A phenylalanine on the face of a helix, next to a tryptophan and a turn away from a pair of aspartates, marks this site on Mobile mystery protein B from Alphaproteobacteria. The binder is a helical miniprotein of 63 residues.

Target, possibly one domain of the protein: MIFTYGEGATPFNEDDADKLIPNHIRTQHQLNEWEQANILIAERYLFSRKRNDILTTAFINRIHKKMFGQTWKWAGTFRKHQTNIGVKPYEITSCLKILCDDAKFWVSNQIYEAEEIAVRFHHRLVAIHPYPNGNGRLSRLMGDVLLYNLKNKRLSWGRVSLVQASQTRQEYIRSLREADQGNYVDLLKFAVG

Starting binder: MTDREALRALDEARLSSSDPAAAFEELSRRHFTPEDRRRFRDVLRRNPEVRAFFPRIARRLLR

This is the structural model for those sequences.
């Protein structure tokens, strides 16, 4: 399993029911099942072949739309409100452009190993936080897509049993904090496994 | 040092500071030989894309 489904799922909230596309979702379990099914469809699409020109804002929007577009009306659309994590909403477009340009430079000049490029891209995308939800899952999937297109590999993202789920999440978050300070050592270890 | 190692050092300096040229000079003084410094200038001279990506460092080193 490439993602740890059931972790980082969008919290079910009745206030968000009108933003759901299916009209039968009433519980967190039902929402999780729909999101997981939707994300699997996106994975089949994304790993069916290698693709050119994946380092664009348009492609990032398309991935988010593929992951959530059968579940949420806001799929593929940037958030309009400030969140605890993320850049100002009006900065999302420019931050994504800079990230994509940096990644193109990294790839073209082989500055880092492919795994490190993927992990750095994922980290920056998490920090930008472009969408109302699903940003963590999107960012990890984008890292996998990038690595797949460079080396025909995918990252593990710290696969562990459900018994260790909270410890794994804490290690991931700590590794993200280290990367915020420029130190990618632990995040690389976490992602590569 | 390899071209790849040189590019990594340039990028780390760019990302670490609002003054990439000063950050690179400090990193260079602490870690690189005169031969390594010649390699940085050579990489920048050979590669217009690299110069455009590190304009402040290139301006400092190629003057």
């Amino acid at each position: 399993m490439i993602f740890t489904y059931g972790e980082g799922a969008t919290p079910f909230n009745e206030d968000d029911a009108d933003k759901l596309i299916p009209n039968h979702i009433r519980t967190q379990h039902q929402l999780n099942e729909w999101e997981q099914a939707n994300i699997l469809i996106a994975e089949r699409y994304l790993f069916s072949r290698k693709r050119n020109d994946i380092l664009t804002t348009a492609f990032i929007n398309r991935i988010h739309k593929k992951m959530f577009g059968q579940t949420w009306k806001w799929a593929g659309t940037f958030r309009k409100h400030q969140t605890n994590i993320g850049v100002k909403p009006y900065e999302i477009t420019s931050c994504l452009k800079i990230l994509c340009d940096d990644a193109k430079f990294w790839v073209s000049n082989q500055i880092y190993e492919a795994e490190e490029i993927a992990v750095r891209f994922h980290h920056r995308l998490v920090a930008i936080h472009p969408y109302p939800n699903g940003n963590g899952r999107l960012s990890r999937l984008m890292g996998d897509v990038l690595l797949y297109n460079l080396k025909n590999k995918r990252l593990s993202w710290g696969r562990v049993s459900l018994v260790q789920a909270s410890q794994t999440r804490q290690e991931y978050i700590r590794s993200l904090r280290e990367a915020d300070q420029g130190n990618y050592v632990d995040l690389l270890k976490f992602a590569v496994g | 040092m390899t071209d790849r190692e040189a590019l990594r050092a340039l990028d780390e300096a760019r990302l670490s500071s609002s003054d990439p040229a000063a950050a690179f000079e400090e990193l260079s003084r602490r870690h690189f030989t005169p031969e390594d410094r010649r390699r940085f200038r050579d990489v920048l001279r050979r590669n217009p894309e690299v110069r455009a990506f590190f304009p402040r460092i290139a301006r400092r080193l190629l003057r």

All structures and effects described here come from computation, and none from experiment.

Residues numbered above 63 belong to the target, and all others to the binder. At the start, the binder's first helix lies along the target's Q110, I111 and Y112 loop, with D11 hydrogen bonding to W106 and Y112 and R14 forming a salt bridge with D102. Binder residues E49, V50, F53 and F54 gather around the target's F105. Each trial modifies the incumbent, the best design so far.

Trial 1 puts R4->Y, L15->M, E49->L and F54->Y on the binder; predicted affinity falls sharply relative to the incumbent. The variant has no reliable pose, so its contacts cannot be read. Tyrosine cannot reproduce the salt bridge from R4 to E113, and the substitutions at 49 and 54 both alter the surface facing F105, but the blame cannot be divided.

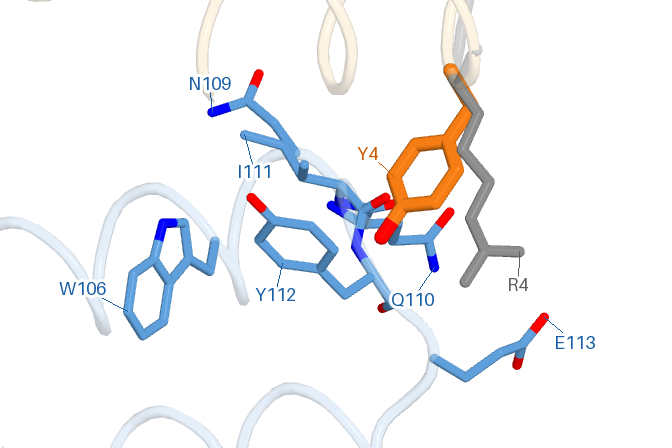
R4->Y overlaid on the incumbent's pose near target W106 and N109 to E113, with the old side chain gray, the new one orange and the target blue. These views use one predicted model apiece and draw its polar contacts as dashes; a bond that most other predictions lack is treated as absent in the text.

Trial 2 is L15->I, and the predicted call is worse. L15, in the first helix, grazes Y112, R120 and R124, while isoleucine grazes R120 and Y184. Branching close to the backbone changes the side chain's shape, but such faint contacts do not explain the loss.

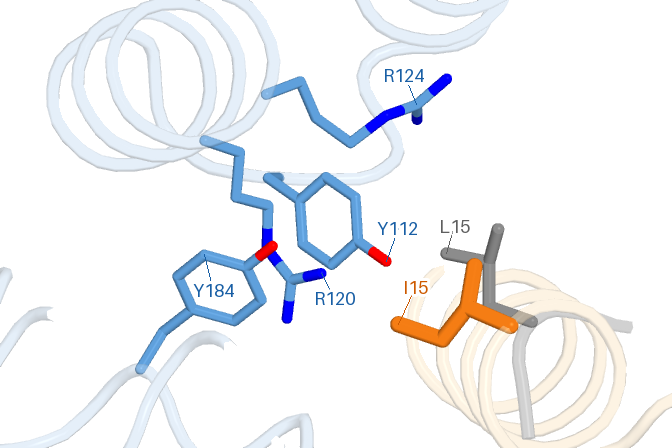
L15->I with target Y112, R120, R124 and Y184.

With V43->L, in trial 3, affinity for the target will probably increase. Neither side chain at this third-helix position keeps contact with the target, and V50 actually stops packing against F105. Leucine suits a helix better than valine does and may help the binder's own fold, though that is an inference. This variant becomes the incumbent.

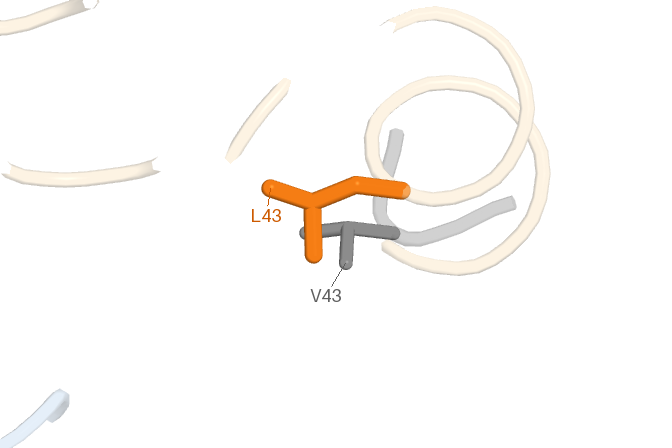
V43->L, with no target residue close enough to draw.

Trial 4, E12->L, greatly weakens predicted affinity. E12, in the first helix, brushes R120, and leucine has no lasting contact there. Meanwhile R8 leaves E116 and R120 and hydrogen bonds to the backbone of I111. An acid may suit the neighbourhood of R120 better than a hydrocarbon does, but so light a contact hardly accounts for the size of the drop.

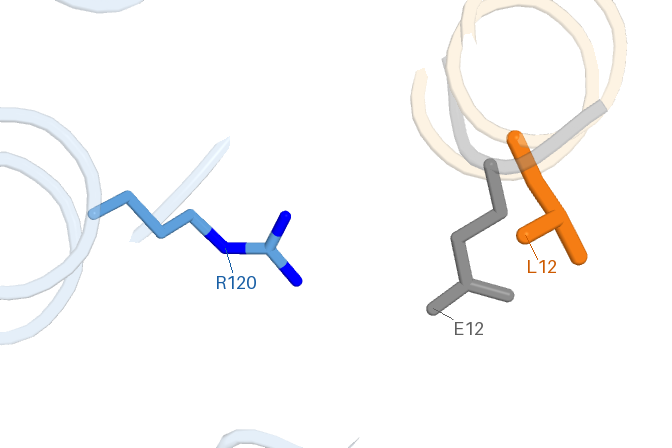
E12->L with target R120.

For the D11->N variant of trial 5, the computed affinity declines. The amide keeps the hydrogen bonds to W106 and Y112 and adds packing against I111, while L7 reaches F105. R8 again turns to the I111 backbone, giving up its packing on Y112, its salt bridge with E116 and its proximity to the like charge of R120. In this setting the exchange appears unfavorable.

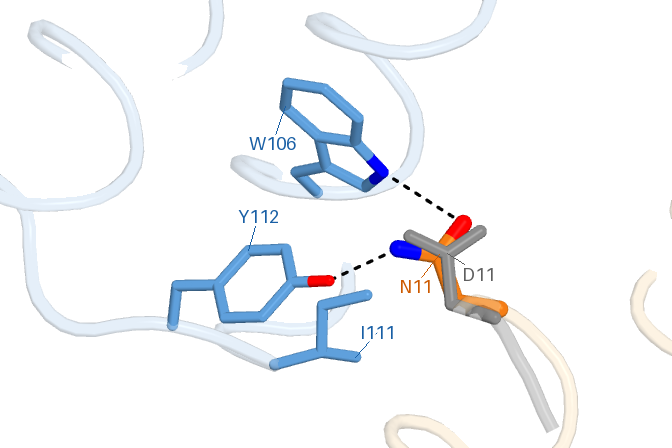
D11->N with target W106, I111 and Y112.

Trial 6 puts F40->A on the binder; predicted affinity roughly matches the incumbent's. This third-helix position has no sustained target contact with or without its ring. The incumbent keeps F40.

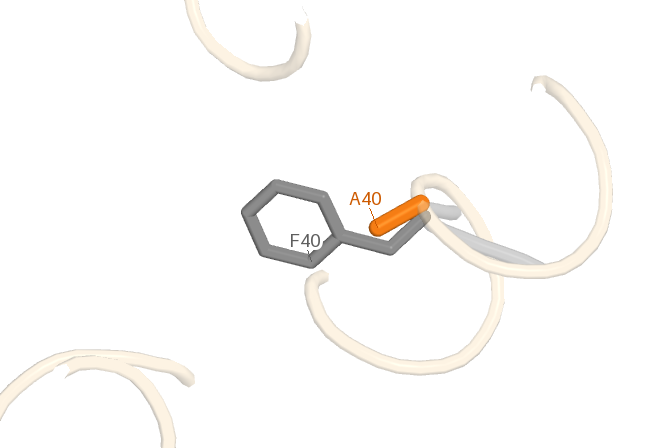
F40->A, with no target residue within drawing range.

Trial 7 combines D11->N, L15->I, L27->A and F53->H, and the predicted call is better. In the fourth helix, histidine retains the packing of F53 against D102 and F105 and adds a hydrogen bond to D102, as a polar ring beside a carboxylate can. N11 bonds to W106 and Y112 and rests on I111, and I15 now also grazes W106 and Y112. Position 27, in the second helix, stays off the target. L7 gains packing on N109, and R8 shifts as it does in trial 5.

All four substitutions are carried forward. D11->N and L15->I each lose ground alone in earlier trials, so a substitution's value can depend on its company. The histidine is an attractive explanation for the gain, but no variant isolates it.

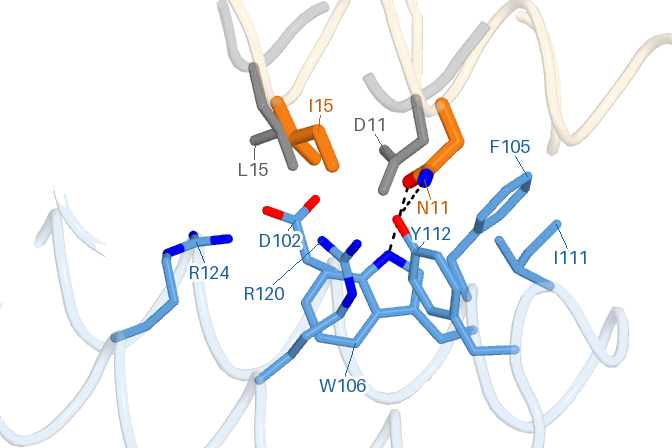
D11->N and L15->I with target D102, F105, W106, I111, Y112, R120 and R124.

When F40->A is applied to this new incumbent in trial 8, affinity will probably stay put. Once more neither residue engages the target, which suggests that the ring contributes little to the interface in either background. F40 is retained.

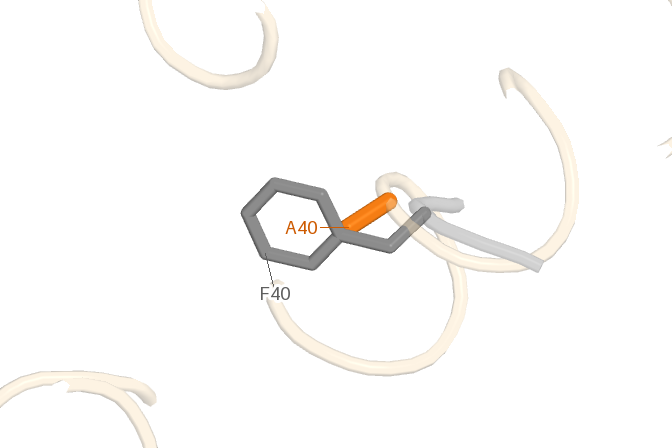
F40->A, with no target residue near enough to show.

Trial 9, with L7->F, N11->D, H53->Y and I57->A, severely weakens predicted affinity, and no dependable pose emerges. The set enlarges the residue against N109, restores a charge beside W106 and Y112, and replaces the histidine that bonds to D102. It also trims I57, a fifth-helix residue with no steady target contact. Their separate effects are unknown here.

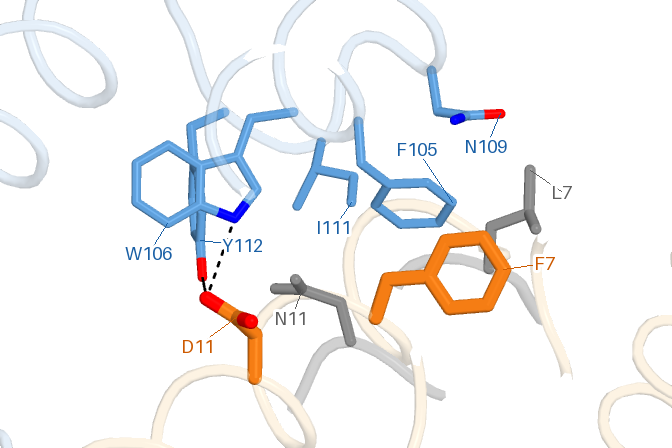
N11->D and L7->F with target F105, W106, N109, I111 and Y112.

For trial 10, combining R4->Q, L7->Y, R14->Q and I15->F, the modelled affinity declines steeply. The binder cannot be placed with confidence. It loses the arginines that reach Q110 and D102 and acquires rings at 7 and 15, so lost charge and crowding are both possible causes.

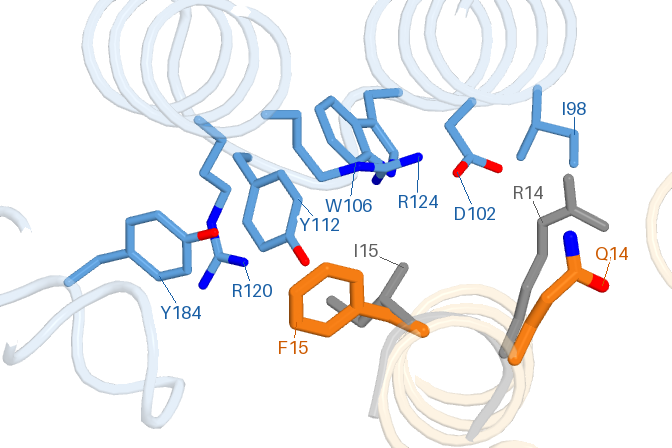
I15->F and R14->Q overlaid on the incumbent's pose, with target I98, D102, W106, Y112, R120, R124 and Y184.

Trial 11 puts R14->N on the binder; predicted affinity decreases. The salt bridge from the first helix to D102 becomes a neutral hydrogen bond. The partner is the same, so the loss suggests that this aspartate prefers a long, positively charged side chain to a short amide.

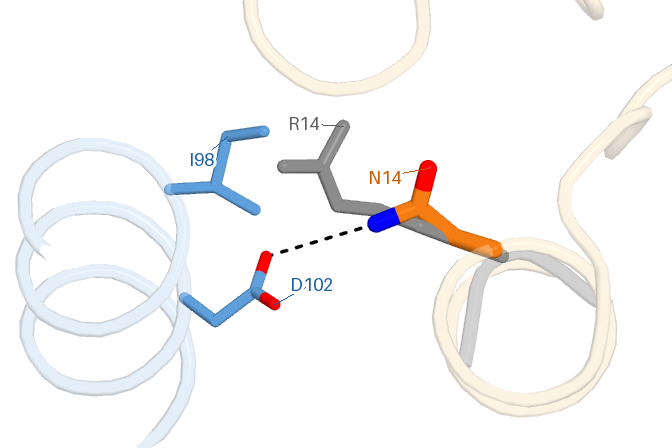
R14->N with target I98 and D102.

Trial 12 is L7->F alone, and the predicted call is much worse. Leucine packs against N109, whereas the ring touches F105, N109 and I111. Nearby, R8 gains packing on Y112 and E12 hydrogen bonds to it. More contact need not mean a better fit: the rigid ring may disturb how the first helix sits. This substitution could also account for much of the loss in trial 9.

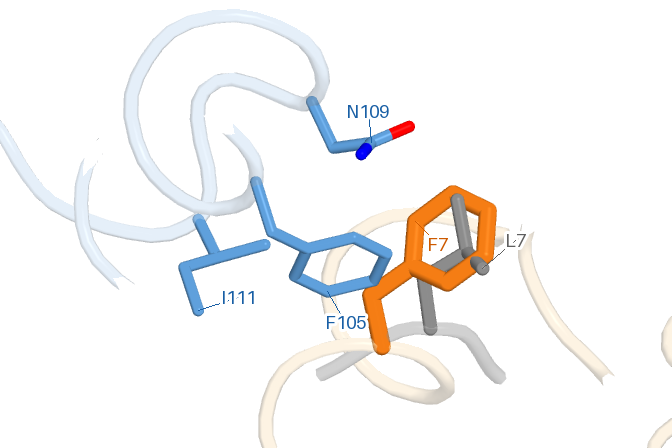
L7->F with target F105, N109 and I111.

With R4->Y, N11->F, R14->S and I15->W together, in trial 13, affinity will probably decrease a great deal. There is no trustworthy pose to inspect. Phenylalanine cannot make the hydrogen bonds of N11 to W106 and Y112, and serine cannot form a salt bridge with D102. Much of the first helix's polar face gives way to bulky rings, and no single substitution can be held responsible.

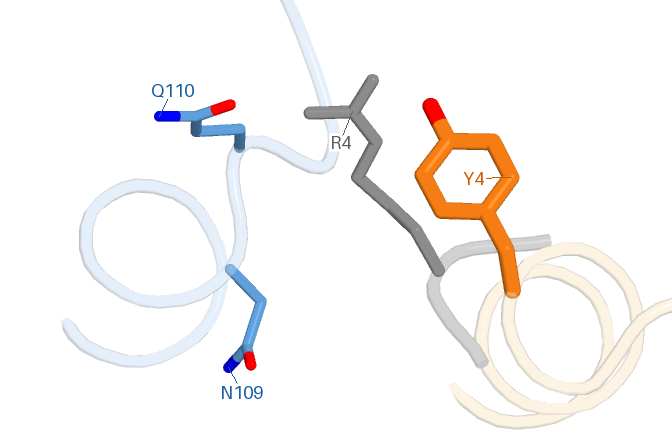
R4->Y overlaid on the incumbent's pose, with target N109 and Q110.

Trial 14, H53->R, strongly weakens predicted affinity. Arginine still packs against D102 and F105, forms a salt bridge with D102, and reaches D101, bonding to its backbone. Elsewhere E12 engages Y112 and R120, while R8 loses its packing on I111. These contacts look mostly favorable and do not explain the result. Perhaps a compact ring fits here better than a flexible chain, particularly since R14 already supplies D102 with a positive charge.

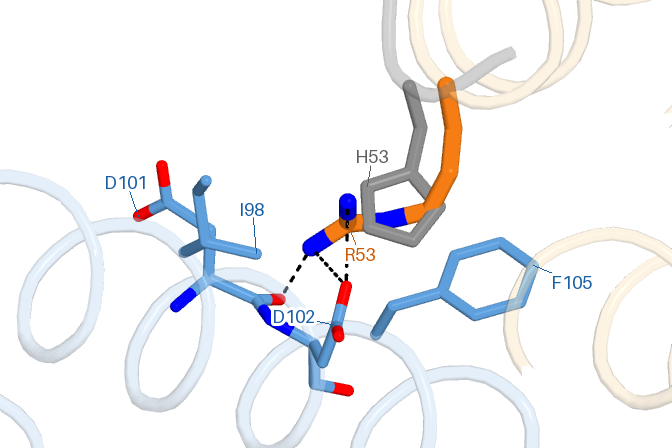
H53->R with target I98, D101, D102 and F105.

For trial 15, comprising L7->F, E12->Q, R14->F and F54->Y, the computed affinity drops far, and the pose is uncertain. The set includes the ring at 7 that is costly alone and removes the salt bridge to D102. Any effect of neutralizing E12, or of adding a hydroxyl to the loop residue that packs against F105, is masked.

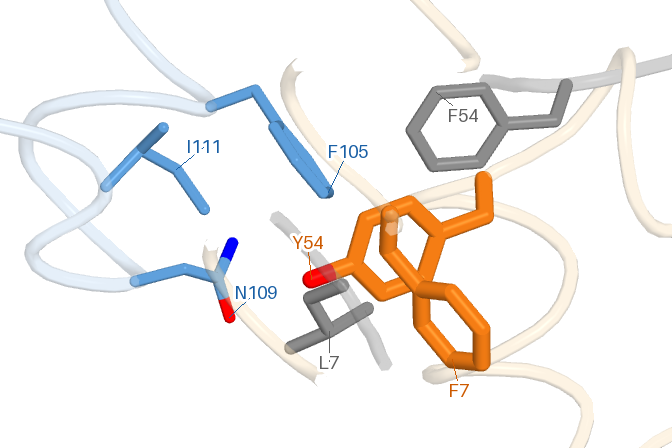
L7->F and F54->Y overlaid on the incumbent's pose, with target F105, N109 and I111.

Trial 16 puts F32->M on the binder; predicted affinity is greatly reduced. Neither residue at this loop position maintains contact with the target, yet N11 loses its packing against I111. The ring may help hold the binder's helices in position, though the contacts alone do not establish that.

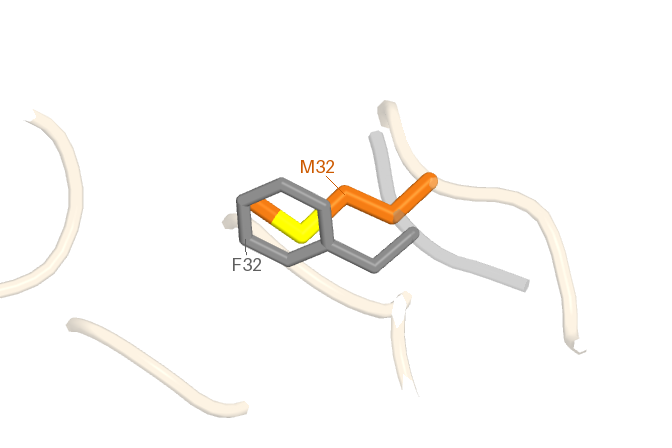
F32->M, with no target residue close enough to appear.

Trial 17 is N47->R, and the predicted call is better. Asparagine, in the loop before the fourth helix, makes no stable target contact, whereas arginine hydrogen bonds to N109. Its length probably lets it reach a polar partner without disturbing the other contacts. This variant becomes the incumbent.

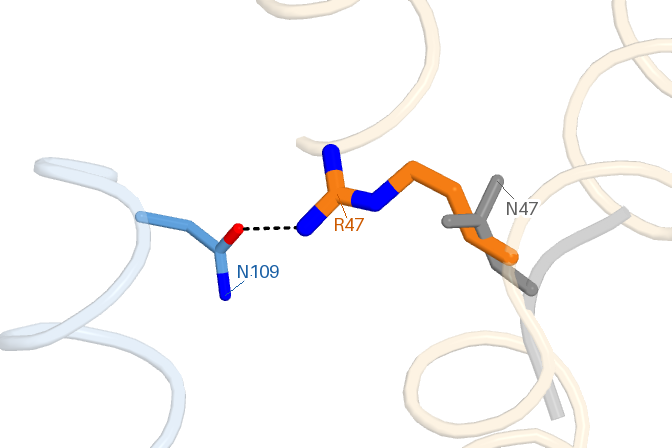
N47->R with target N109.

When R14->N is made in this background, in trial 18, affinity will probably decrease. The salt bridge with D102 dwindles to a glancing contact, without the hydrogen bond seen in trial 11. Both trials point to the value of arginine's charge and reach, and R14 stays.

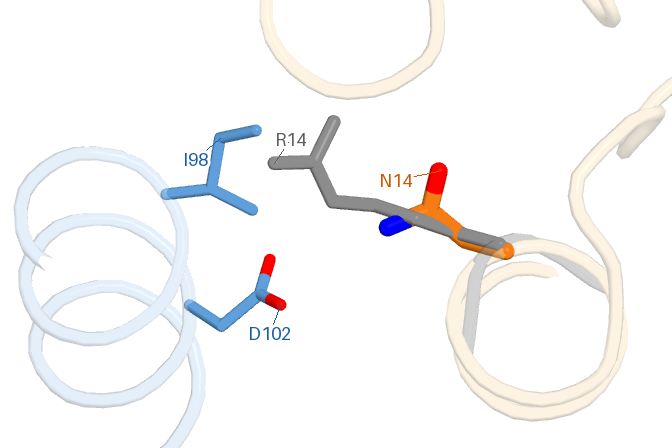
R14->N beside target I98 and D102.

The best design overall comes from trial 17 and carries D11->N, L15->I, L27->A, V43->L, N47->R and F53->H. It is predicted to bind far better than the starting design, with a confidently modelled interface.

Final binder: MTDREALRALNEARISSSDPAAAFEEASRRHFTPEDRRRFRDLLRRRPEVRAHFPRIARRLLR

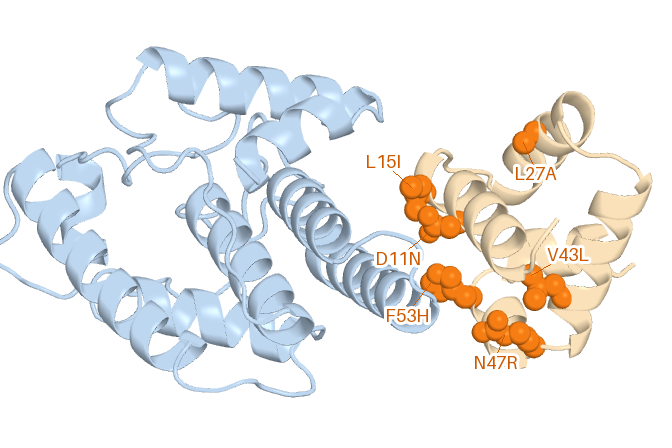
The final complex, with the target pale blue, the binder pale orange and the side chains that differ from the start as orange spheres.

The predictions favor a binder that surrounds the target's F105 with well-fitted side chains and answers the nearby polar groups. Around F105, that means leucine at 7, a compact ring at 53 and phenylalanine at 54. D102 is served by arginine at 14 and histidine at 53, and N109 by arginine at 47. Position 11 offers a small polar side chain to W106 and Y112, with asparagine favored only in combination with other substitutions. Arginines at 4 and 8 bond to the backbone of Q110 and I111, although neither is tested alone.

The predictions argue against phenylalanine at 7, arginine at 53, leucine at 12 and asparagine at 14, and give no support to loading the first helix with aromatic rings. Away from the target, they favor leucine at 43 and keeping F32, while tolerating the loss of the ring at 40.